# Substitutions in an antibody Fv modelled against an archaeal DUF4364 protein

A helical glutamate, with arginines just a turn away, is the most distinctive residue of this site on a DUF4364 family protein from a Candidatus Bathyarchaeota archaeon. The site also takes in a second helix and the strands between the two. The binder was an antibody Fv. Every structure and every effect on binding described here came from computational prediction, and none was measured.

Target sequence: MKRRRSTLEIYIDILKKVSLGVGKPTNLMYKTNLSWLSLNRALRSLISQGLIIVVEKDGKRFYRITEDGRRVLEQLERAKKLLLA

Starting Fv sequences: VH: EVQLQESGPSLVKPSQTLSLTCSVTGDIISFFYLSWIRKFPGNKLEYMGYIDFEGDTSYHPSLKSRISITRDTSKNQYYLQLNSVTTEDTATYYCARSSLGYWGQGTSVTVSS VL: DIVLTQSPATLSVTPGDSVSLSCRASQSILSTLHWYQQKSHESPRLLIKYTNQLMSGIPSRFSGSGSGTDFTLSINSVETEDFGMYFCQQGYEVPWTFGGGTKLEIK

Predicted complex (target, then binder):
């Protein structure tokens, strides 16, 4: 039986996708398999923590990972690998 | 830590191009962002734009037609060009790390004929 | 552009007074409000990030509060080294924007 992803698992997935260049909101929604409401809730939290920023360019908004976001992602992925090995 | 220092001319004539350099030293990470900010007489700050670790830029809309931010990663130098300057561009110019927690010392630029 | 309105423009106080500086955003910026101090002939110094996170080396007499659109920087018992300019900056959307500043000066 598949279990729902934890909030932490969702944050790692978003950070990873954005770090790989998936910055457009609709593409990010599809790639993370989240509802629009769940994605926006997670993004607001990640923005408030300084891990993602919003960039406005030519009337469009997209998400970029910050320096802090990359460091946090690397630390979380390292910890996950050690704990699940 | 990262250290930042601006350099360039202190006086530029109207209609000319202002060119500034930000020299970066210390622990430079591969995802480093560099921002340019200026402070006008009267103590108003304006965020001019940034260049990211991939070389992509974002500029303040009021400057978009005149501004260029570039870099030379082999020299750890970042550059600001502002075309067609007027006396309204007289300011102290700063470069800063993307989080704006680390600023250069600033360089004063006067635009006058 | 997200407009940040700082008030008051000037705040004249005696050392030992406690003060509050206001920053109001034209739209919600969540908690992504940062405070800077700039003394004469110095670069801006980041005091507080994300509304209430005091930077290392900043005295505990500084604190921040607020959310959404209304934010406050508080200085408990102002000291002589605190006089200078204070700016808020929104970190919600690039291009980032700054408030117009509050000058904290000796009465």
């Amino acid at each position: 039986m598949k279990r729902r992803r934890s909030t932490l698992e969702i944050y790692i997935d978003i950070l990873k996708k954005v770090s790989l260049g998936v910055g457009k909101p609709t593409n990010l929604m599809y790639k993370t398999n989240l509802s629009w409401l769940s994605l926006n809730r997670a993004l607001r939290s990640l923005i408030s923590q300084g891990l993602i920023i919003v960039v406005e360019k030519d009337g469009k908004r997209f998400y970029r990972i910050t320096e802090d976001g990359r460091r946090v992602l690397e630390q979380l992925e390292r910890a996950k690998k050690l704990l699940l090995a | 830590e990262v250290q930042l220092q601006e350099s360039g001319p202190s006086l530029v004539k109207p209609s000319q191009t202002l060119s500034l350099t930000c020299s970066v030293t210390g622990d430079i990470i591969s995802f480093f962002y560099l921002s340019w900010i200026r402070k006008f007489p009267g103590n108003k700050l304006e965020y001019m734009g940034y260049i990211d670790f991939e070389g992509d830029t974002s500029y303040h809309p009021s400057l978009k037609s005149r501004i260029s931010i570039t870099r030379d990663t082999s020299k750890n130098q970042y550059y600001l060009q502002l075309n067609s300057v007027t006396t309204e561009d007289t300011a102290t110019y700063y470069c800063a790390r993307s989080s704006l927690g680390y600023w250069g010392q600033g360089t004063s630029v006067t635009v006058s004929s | 552009d997200i407009v940040l309105t700082q008030s008051p423009a000037t705040l004249s106080v005696t050392p030992g007074d406690s003060v509050s500086l206001s920053c109001r955003a034209s739209q919600s910026i969540l908690s992504t409000l940062h405070w800077y101090q700039q003394k004469s002939h110095e670069s801006p110094r980041l005091l507080i990030k994300y509304t209430n996170q005091l930077m290392s080396g900043i005295p505990s007499r500084f604190s921040g509060s607020g959310s959404g659109t209304d934010f406050t920087l508080s200085i408990n018992s102002v000291e002589t080294e605190d006089f200078g300019m204070y700016f808020c900056q929104q970190g919600y959307e690039v291009p980032w924007t700054f408030g117009g500043g509050t000058k904290l000066e000796i009465k």

Binder residues are marked HC (heavy chain) or LC (light chain), and unmarked residues belong to the target. Numbering runs sequentially along each chain and follows no antibody scheme.

In the starting model, the HC loops gathered around that glutamate, E67, and nearby R70. LC CDR1 lay against R44 and I47 on the other helix, while LC CDR3 ran along the strand from V54 to E56. Each variant was built on the working design, the best one up to that point, and compared with it.

## LC T32->Y

Compared with the starting design, the binder carrying LC T32->Y showed a large loss of predicted affinity. The small CDR1 threonine had packed against I47, and with tyrosine there the complex could not be modelled reliably. One inference is that there was too little room for a ring beside this helix. The substitution was dropped.

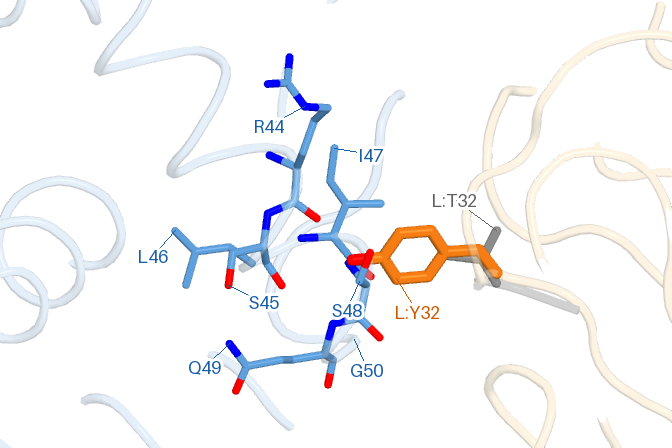
LC T32->Y is overlaid on the earlier design's pose near target residues R44 to G50, with the old side chain gray, the new one orange and the target's residues blue. Throughout, dashed lines are the polar contacts of just the one model drawn; some don't hold up in repeat predictions, and the text doesn't count them.

## LC L30->Y

LC L30->Y was a strongly affinity-reducing change in the prediction. This CDR1 leucine had rested on I47 and R44, whose long aliphatic stem can serve as a packing surface. The tyrosine variant gave no dependable binding pose. A flat, rigid ring may fit that surface less well than a branched side chain, and the leucine stayed.

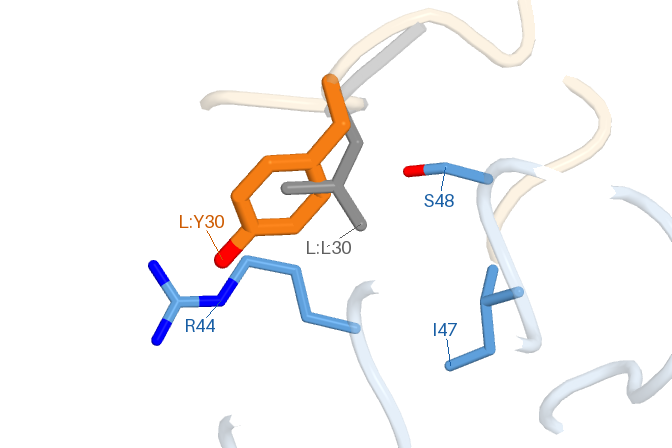
LC L30->Y is shown with target R44, I47 and S48.

## HC Y50->D, HC R97->K and LC Y92->V

The computed effect of HC Y50->D, HC R97->K and LC Y92->V together was very unfavorable for binding. Beforehand, HC Y50 in CDR2 had grazed V55, HC R97 in CDR3 had formed a salt bridge with E67 while lying near the like-charged R71, and LC Y92 in CDR3 had packed on I47.

Afterwards, the Fv could not be placed with confidence. The set put a charge near a hydrophobic residue, altered a salt-bridge partner and removed a ring from I47. Any of these could have mattered, and none was kept.

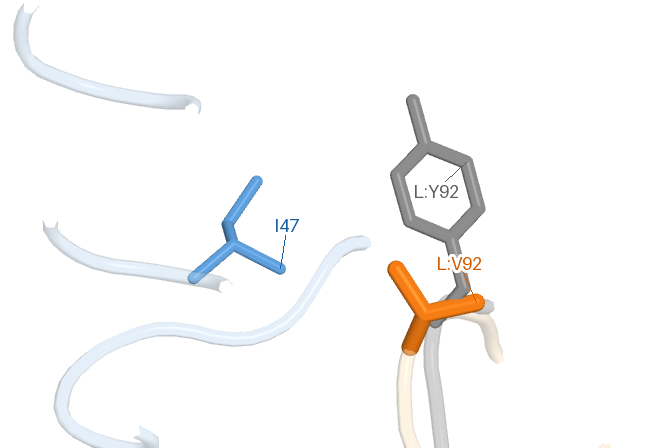
LC Y92->V is shown with target I47.

## LC S31->N

Relative to the working design, the binder with LC S31->N showed a gain in predicted affinity. The CDR1 serine had only brushed S48, whereas asparagine packed against it and made a hydrogen bond to its backbone. The longer side chain probably brought a hydrogen-bonding group within reach, which seems to have outweighed the loss of packing between LC T32 and I47. LC N31 entered the working design.

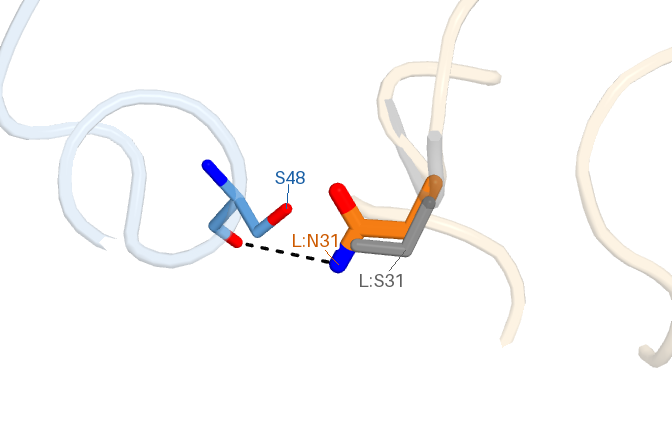
LC S31->N is shown with target S48.

## HC S30->T

HC S30->T was an essentially affinity-neutral change in the model. Neither serine nor threonine at this CDR1 position kept a steady contact with the target, so the added methyl group apparently had nothing to engage. The working design retained serine.

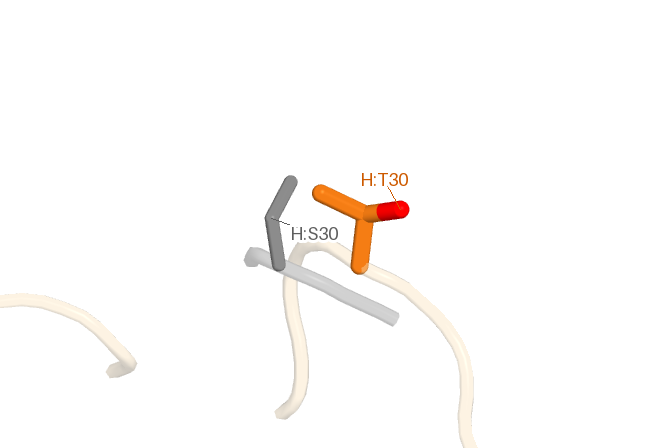
HC S30->T is shown alone, with no target residue close enough to be drawn.

## HC F53->E

The predicted effect of HC F53->E was strongly unfavorable for binding. The CDR2 phenylalanine had packed on R70, and the glutamate variant yielded no trustworthy pose.

An acid facing an arginine can look attractive on paper. However, an aromatic ring offers arginine a broad surface and potentially a cation-pi interaction. Glutamate would have given up both while bringing negative charge near E67, which may explain the result. The phenylalanine stayed.

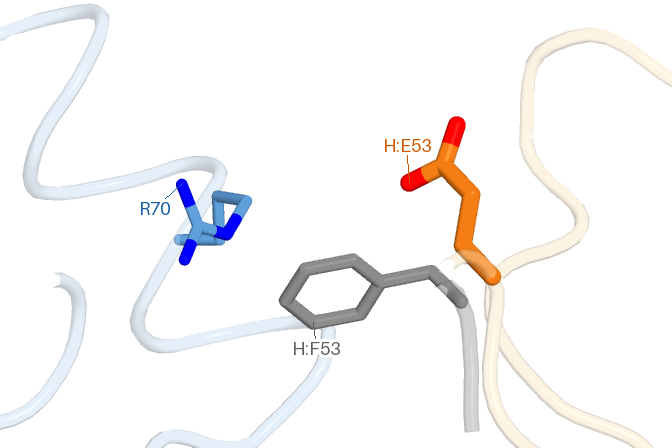
HC F53->E is overlaid on the earlier design's pose beside target R70.

## HC I29->Y

The binder carrying HC I29->Y showed about the same predicted affinity as the working design. Isoleucine in CDR1 had packed on E67. Tyrosine reached farther along that helix, packing on R71 and hydrogen bonding to E74. The new contacts may simply have replaced the old one in value, or contributed little at all. The substitution was not adopted.

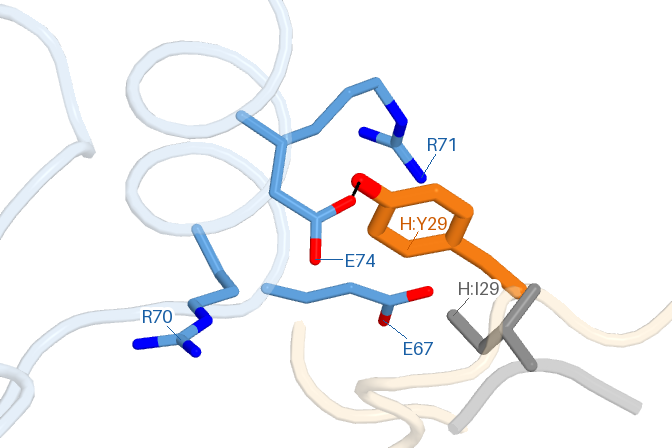
HC I29->Y is shown with target E67, R70, R71 and E74.

## LC L30->F

In the modelled complex, LC L30->F was a sharply affinity-reducing change. Phenylalanine kept leucine's contact with R44 but lost the one with I47. LC CDR3 also shifted its contacts: LC Y92 gained packing on V54 and a hydrogen bond to R61, while LC W96 lost its packing on I53.

Both aromatic replacements for LC L30 had now fared badly, which suggests that the ring itself, with or without a hydroxyl, fitted poorly here. Leucine was retained.

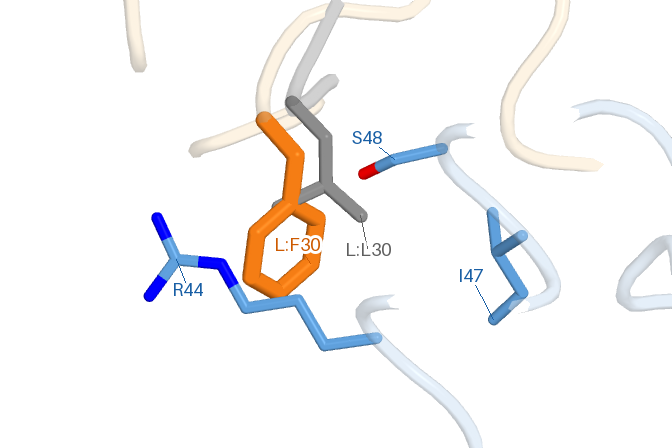
LC L30->F is shown with target R44, I47 and S48.

## HC I29->H

The computed effect of HC I29->H was roughly neutral for binding. Histidine gave up isoleucine's packing on E67 and found no lasting contact of its own. Meanwhile, HC F32 took over from HC F31 in packing against E67. Since isoleucine, tyrosine and histidine all performed similarly, this position appeared to matter little, perhaps because its neighbors could cover E67. The working design was unchanged.

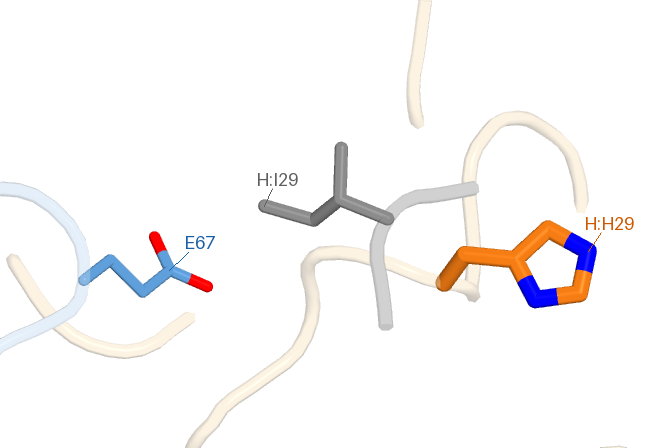
HC I29->H is shown with target E67.

## LC V94->N

Against the working design, the binder with LC V94->N showed a large drop in predicted affinity. This CDR3 valine had made backbone-to-backbone hydrogen bonds with V54 and E56, much as paired strands do, while packing on V55. No reliable pose emerged with asparagine.

Backbone bonds can still depend on the side chain. Valine favors an extended conformation and suits a hydrophobic neighbor, whereas asparagine is polar and a poor strand former, so it may have undermined the pairing. It was discarded.

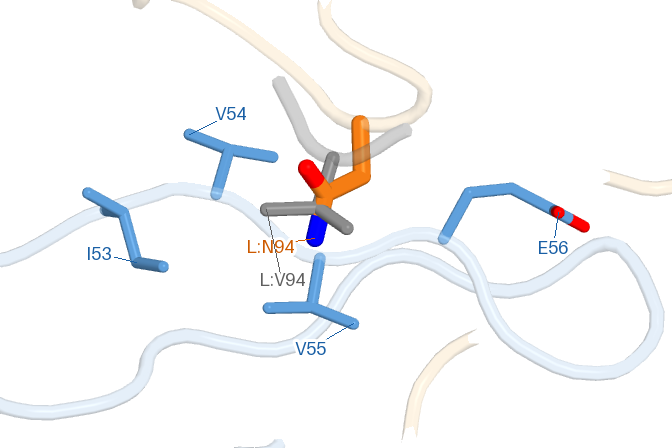
LC V94->N is shown with target I53, V54, V55 and E56.

## HC F31->K, HC G101->A and LC Y92->F

The combination of HC F31->K, HC G101->A and LC Y92->F was predicted to be affinity-enhancing. In the working design, HC F31 had packed on E67, R70 and R71, while the lysine only skimmed E67. HC position 101, in CDR3, had no steady target contact as either glycine or alanine. LC F92 preserved the tyrosine's packing on I47 but not its backbone hydrogen bond with V54.

Elsewhere, HC F32 gained packing on E67, HC Y33 on I53 and HC F53 on I65. HC I29 lost its contact with E67, and the salt bridge from HC R97 to E67 disappeared. The substituted residues gained no contacts themselves, so the benefit may have come from the HC settling differently against the target. No single substitution could be credited, and all three were carried forward.

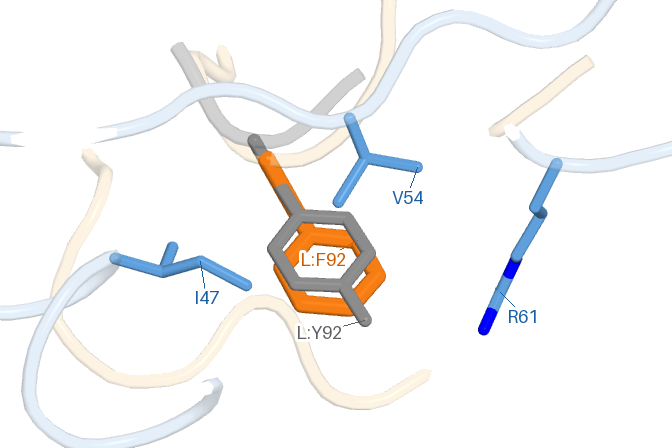
LC Y92->F is shown with target I47, V54 and R61.

## LC Y50->M

The predicted effect of LC Y50->M was about neutral for binding. The CDR2 tyrosine had lain against the target's loop residue G50, and methionine packed on S48 instead. This looked like an even trade at a position that did not require a ring. Tyrosine remained in the working design.

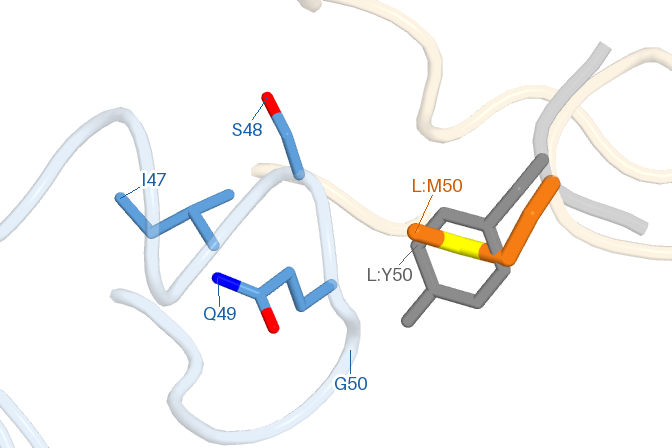
LC Y50->M is shown with target I47, S48, Q49 and G50.

## HC F32->W, LC Y50->F and LC V94->Y

The binder carrying HC F32->W, LC Y50->F and LC V94->Y showed lower predicted affinity than the working design. HC W32 still packed on E67, and LC F50 kept G50 while adding S48. LC Y94 preserved both the backbone bonds to V54 and E56 and the packing on V55, consistent with that pairing tolerating another strand-favoring residue. These contacts did not explain the loss, nor could it be assigned to one substitution. The set was dropped.

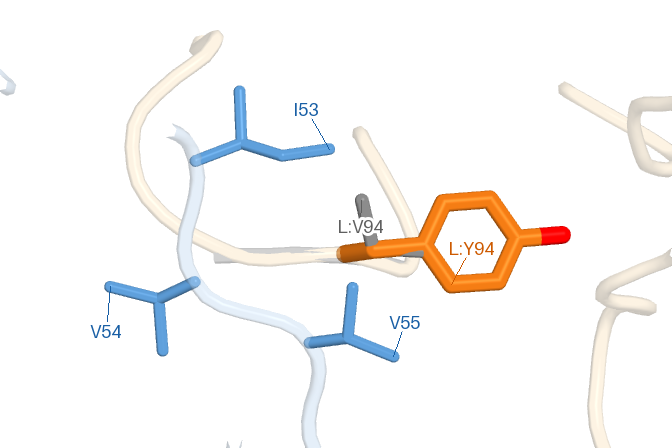
LC V94->Y is shown with target I53, V54 and V55.

## LC E93->L

LC E93->L was an affinity-enhancing change in the prediction. The CDR3 glutamate had packed on V54 and E56 and formed a salt bridge with R61. Leucine gave up the salt bridge and packed against all three residues.

An exposed salt bridge is often worth little, because both partners must shed water to form it. Leucine probably suited V54 and the aliphatic parts of E56 and R61 better, and it also removed a negative charge from beside E56. LC L93 joined the working design.

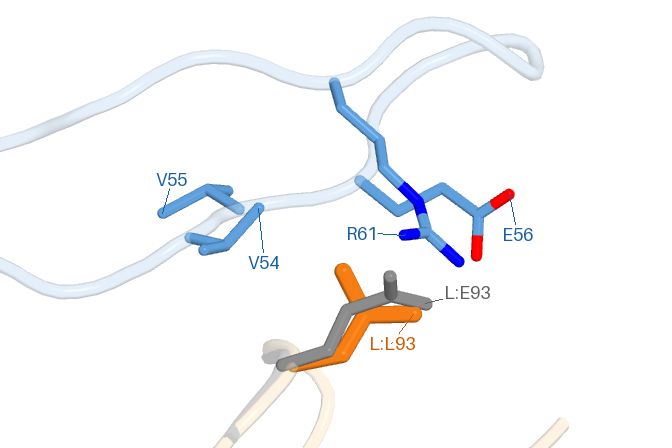
LC E93->L is shown with target V54, V55, E56 and R61.

## HC F32->L

The modelled effect of HC F32->L was close to neutral for binding. Leucine packed on E67 as the CDR1 phenylalanine had, suggesting that this contact did not depend on an aromatic ring. Phenylalanine was kept.

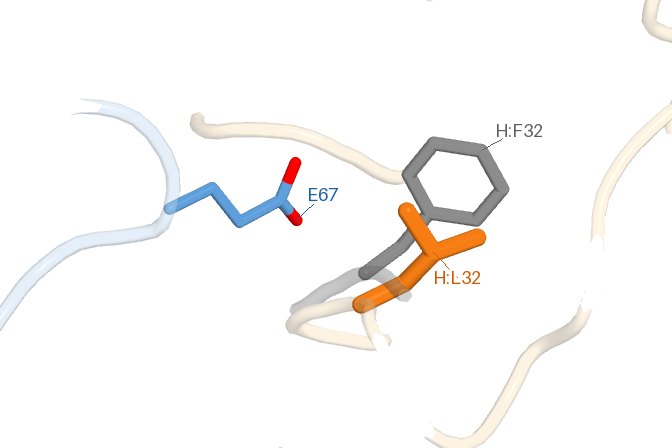
HC F32->L is shown with target E67.

## HC S30->T, HC F32->Y and HC L34->N

With HC S30->T, HC F32->Y and HC L34->N, the binder showed little change in predicted affinity relative to the working design. Within this CDR1 stretch, HC T30 grazed R70 as the serine had, HC Y32 maintained the packing on E67, and HC position 34 made no steady target contact before or after. The similar contacts matched the similar outcome, and the set was not adopted.

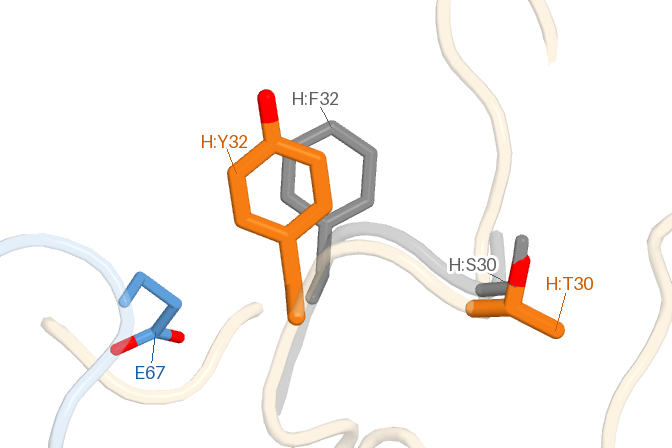
HC F32->Y and HC S30->T are shown with target E67.

## The resulting design

The best design overall carried HC F31->K, HC G101->A, LC S31->N, LC Y92->F and LC E93->L. Its predicted binding was far better than that of the starting Fv, and its interface was modelled with confidence.

Final Fv sequences: VH: EVQLQESGPSLVKPSQTLSLTCSVTGDIISKFYLSWIRKFPGNKLEYMGYIDFEGDTSYHPSLKSRISITRDTSKNQYYLQLNSVTTEDTATYYCARSSLAYWGQGTSVTVSS VL: DIVLTQSPATLSVTPGDSVSLSCRASQSILNTLHWYQQKSHESPRLLIKYTNQLMSGIPSRFSGSGSGTDFTLSINSVETEDFGMYFCQQGFLVPWTFGGGTKLEIK

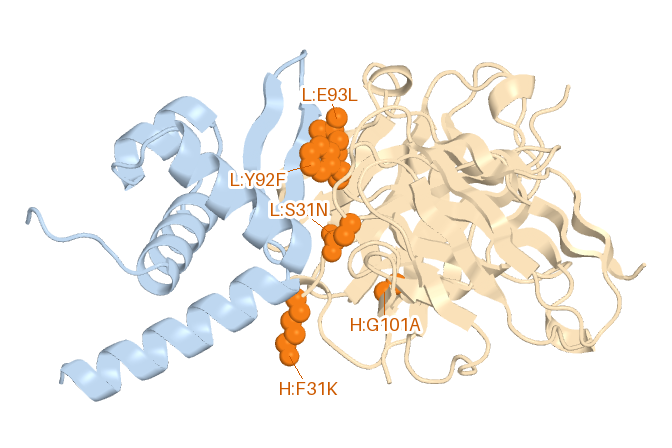
The whole final complex is shown with the target pale blue, the binder pale orange and the side chains that differ from the start as orange spheres.

## What the predictions favored at this site

On the helix bearing R44, I47 and S48, the predictions favored leucine at LC 30, a small residue at LC 32, and asparagine at LC 31 to reach the S48 backbone. LC F92 also covered I47, although no substitution there was tested alone.

Along the strand, they favored valine at LC 94, pairing with the backbone of V54 and E56, and hydrophobic leucine over glutamate at LC 93. In the final model, LC W96 and HC Y33 packed on I53, HC Y50 packed on V55, and framework HC K64 formed a salt bridge with D58.

Around E67 and R70, they favored phenylalanine over an acid at HC 53. HC Y33 hydrogen bonded with I65 and E67, and HC S98 with E67, while HC 32 packed on E67 with either a ring or leucine. HC 29, HC 30 and LC 50 tolerated the single substitutions tried.

The changes to avoid were aromatic rings at LC 30 or LC 32, asparagine at LC 94 and glutamate at HC 53. More broadly, the predictions favored well-fitted packing and backbone hydrogen bonds over simply placing an opposite charge beside each charged target residue.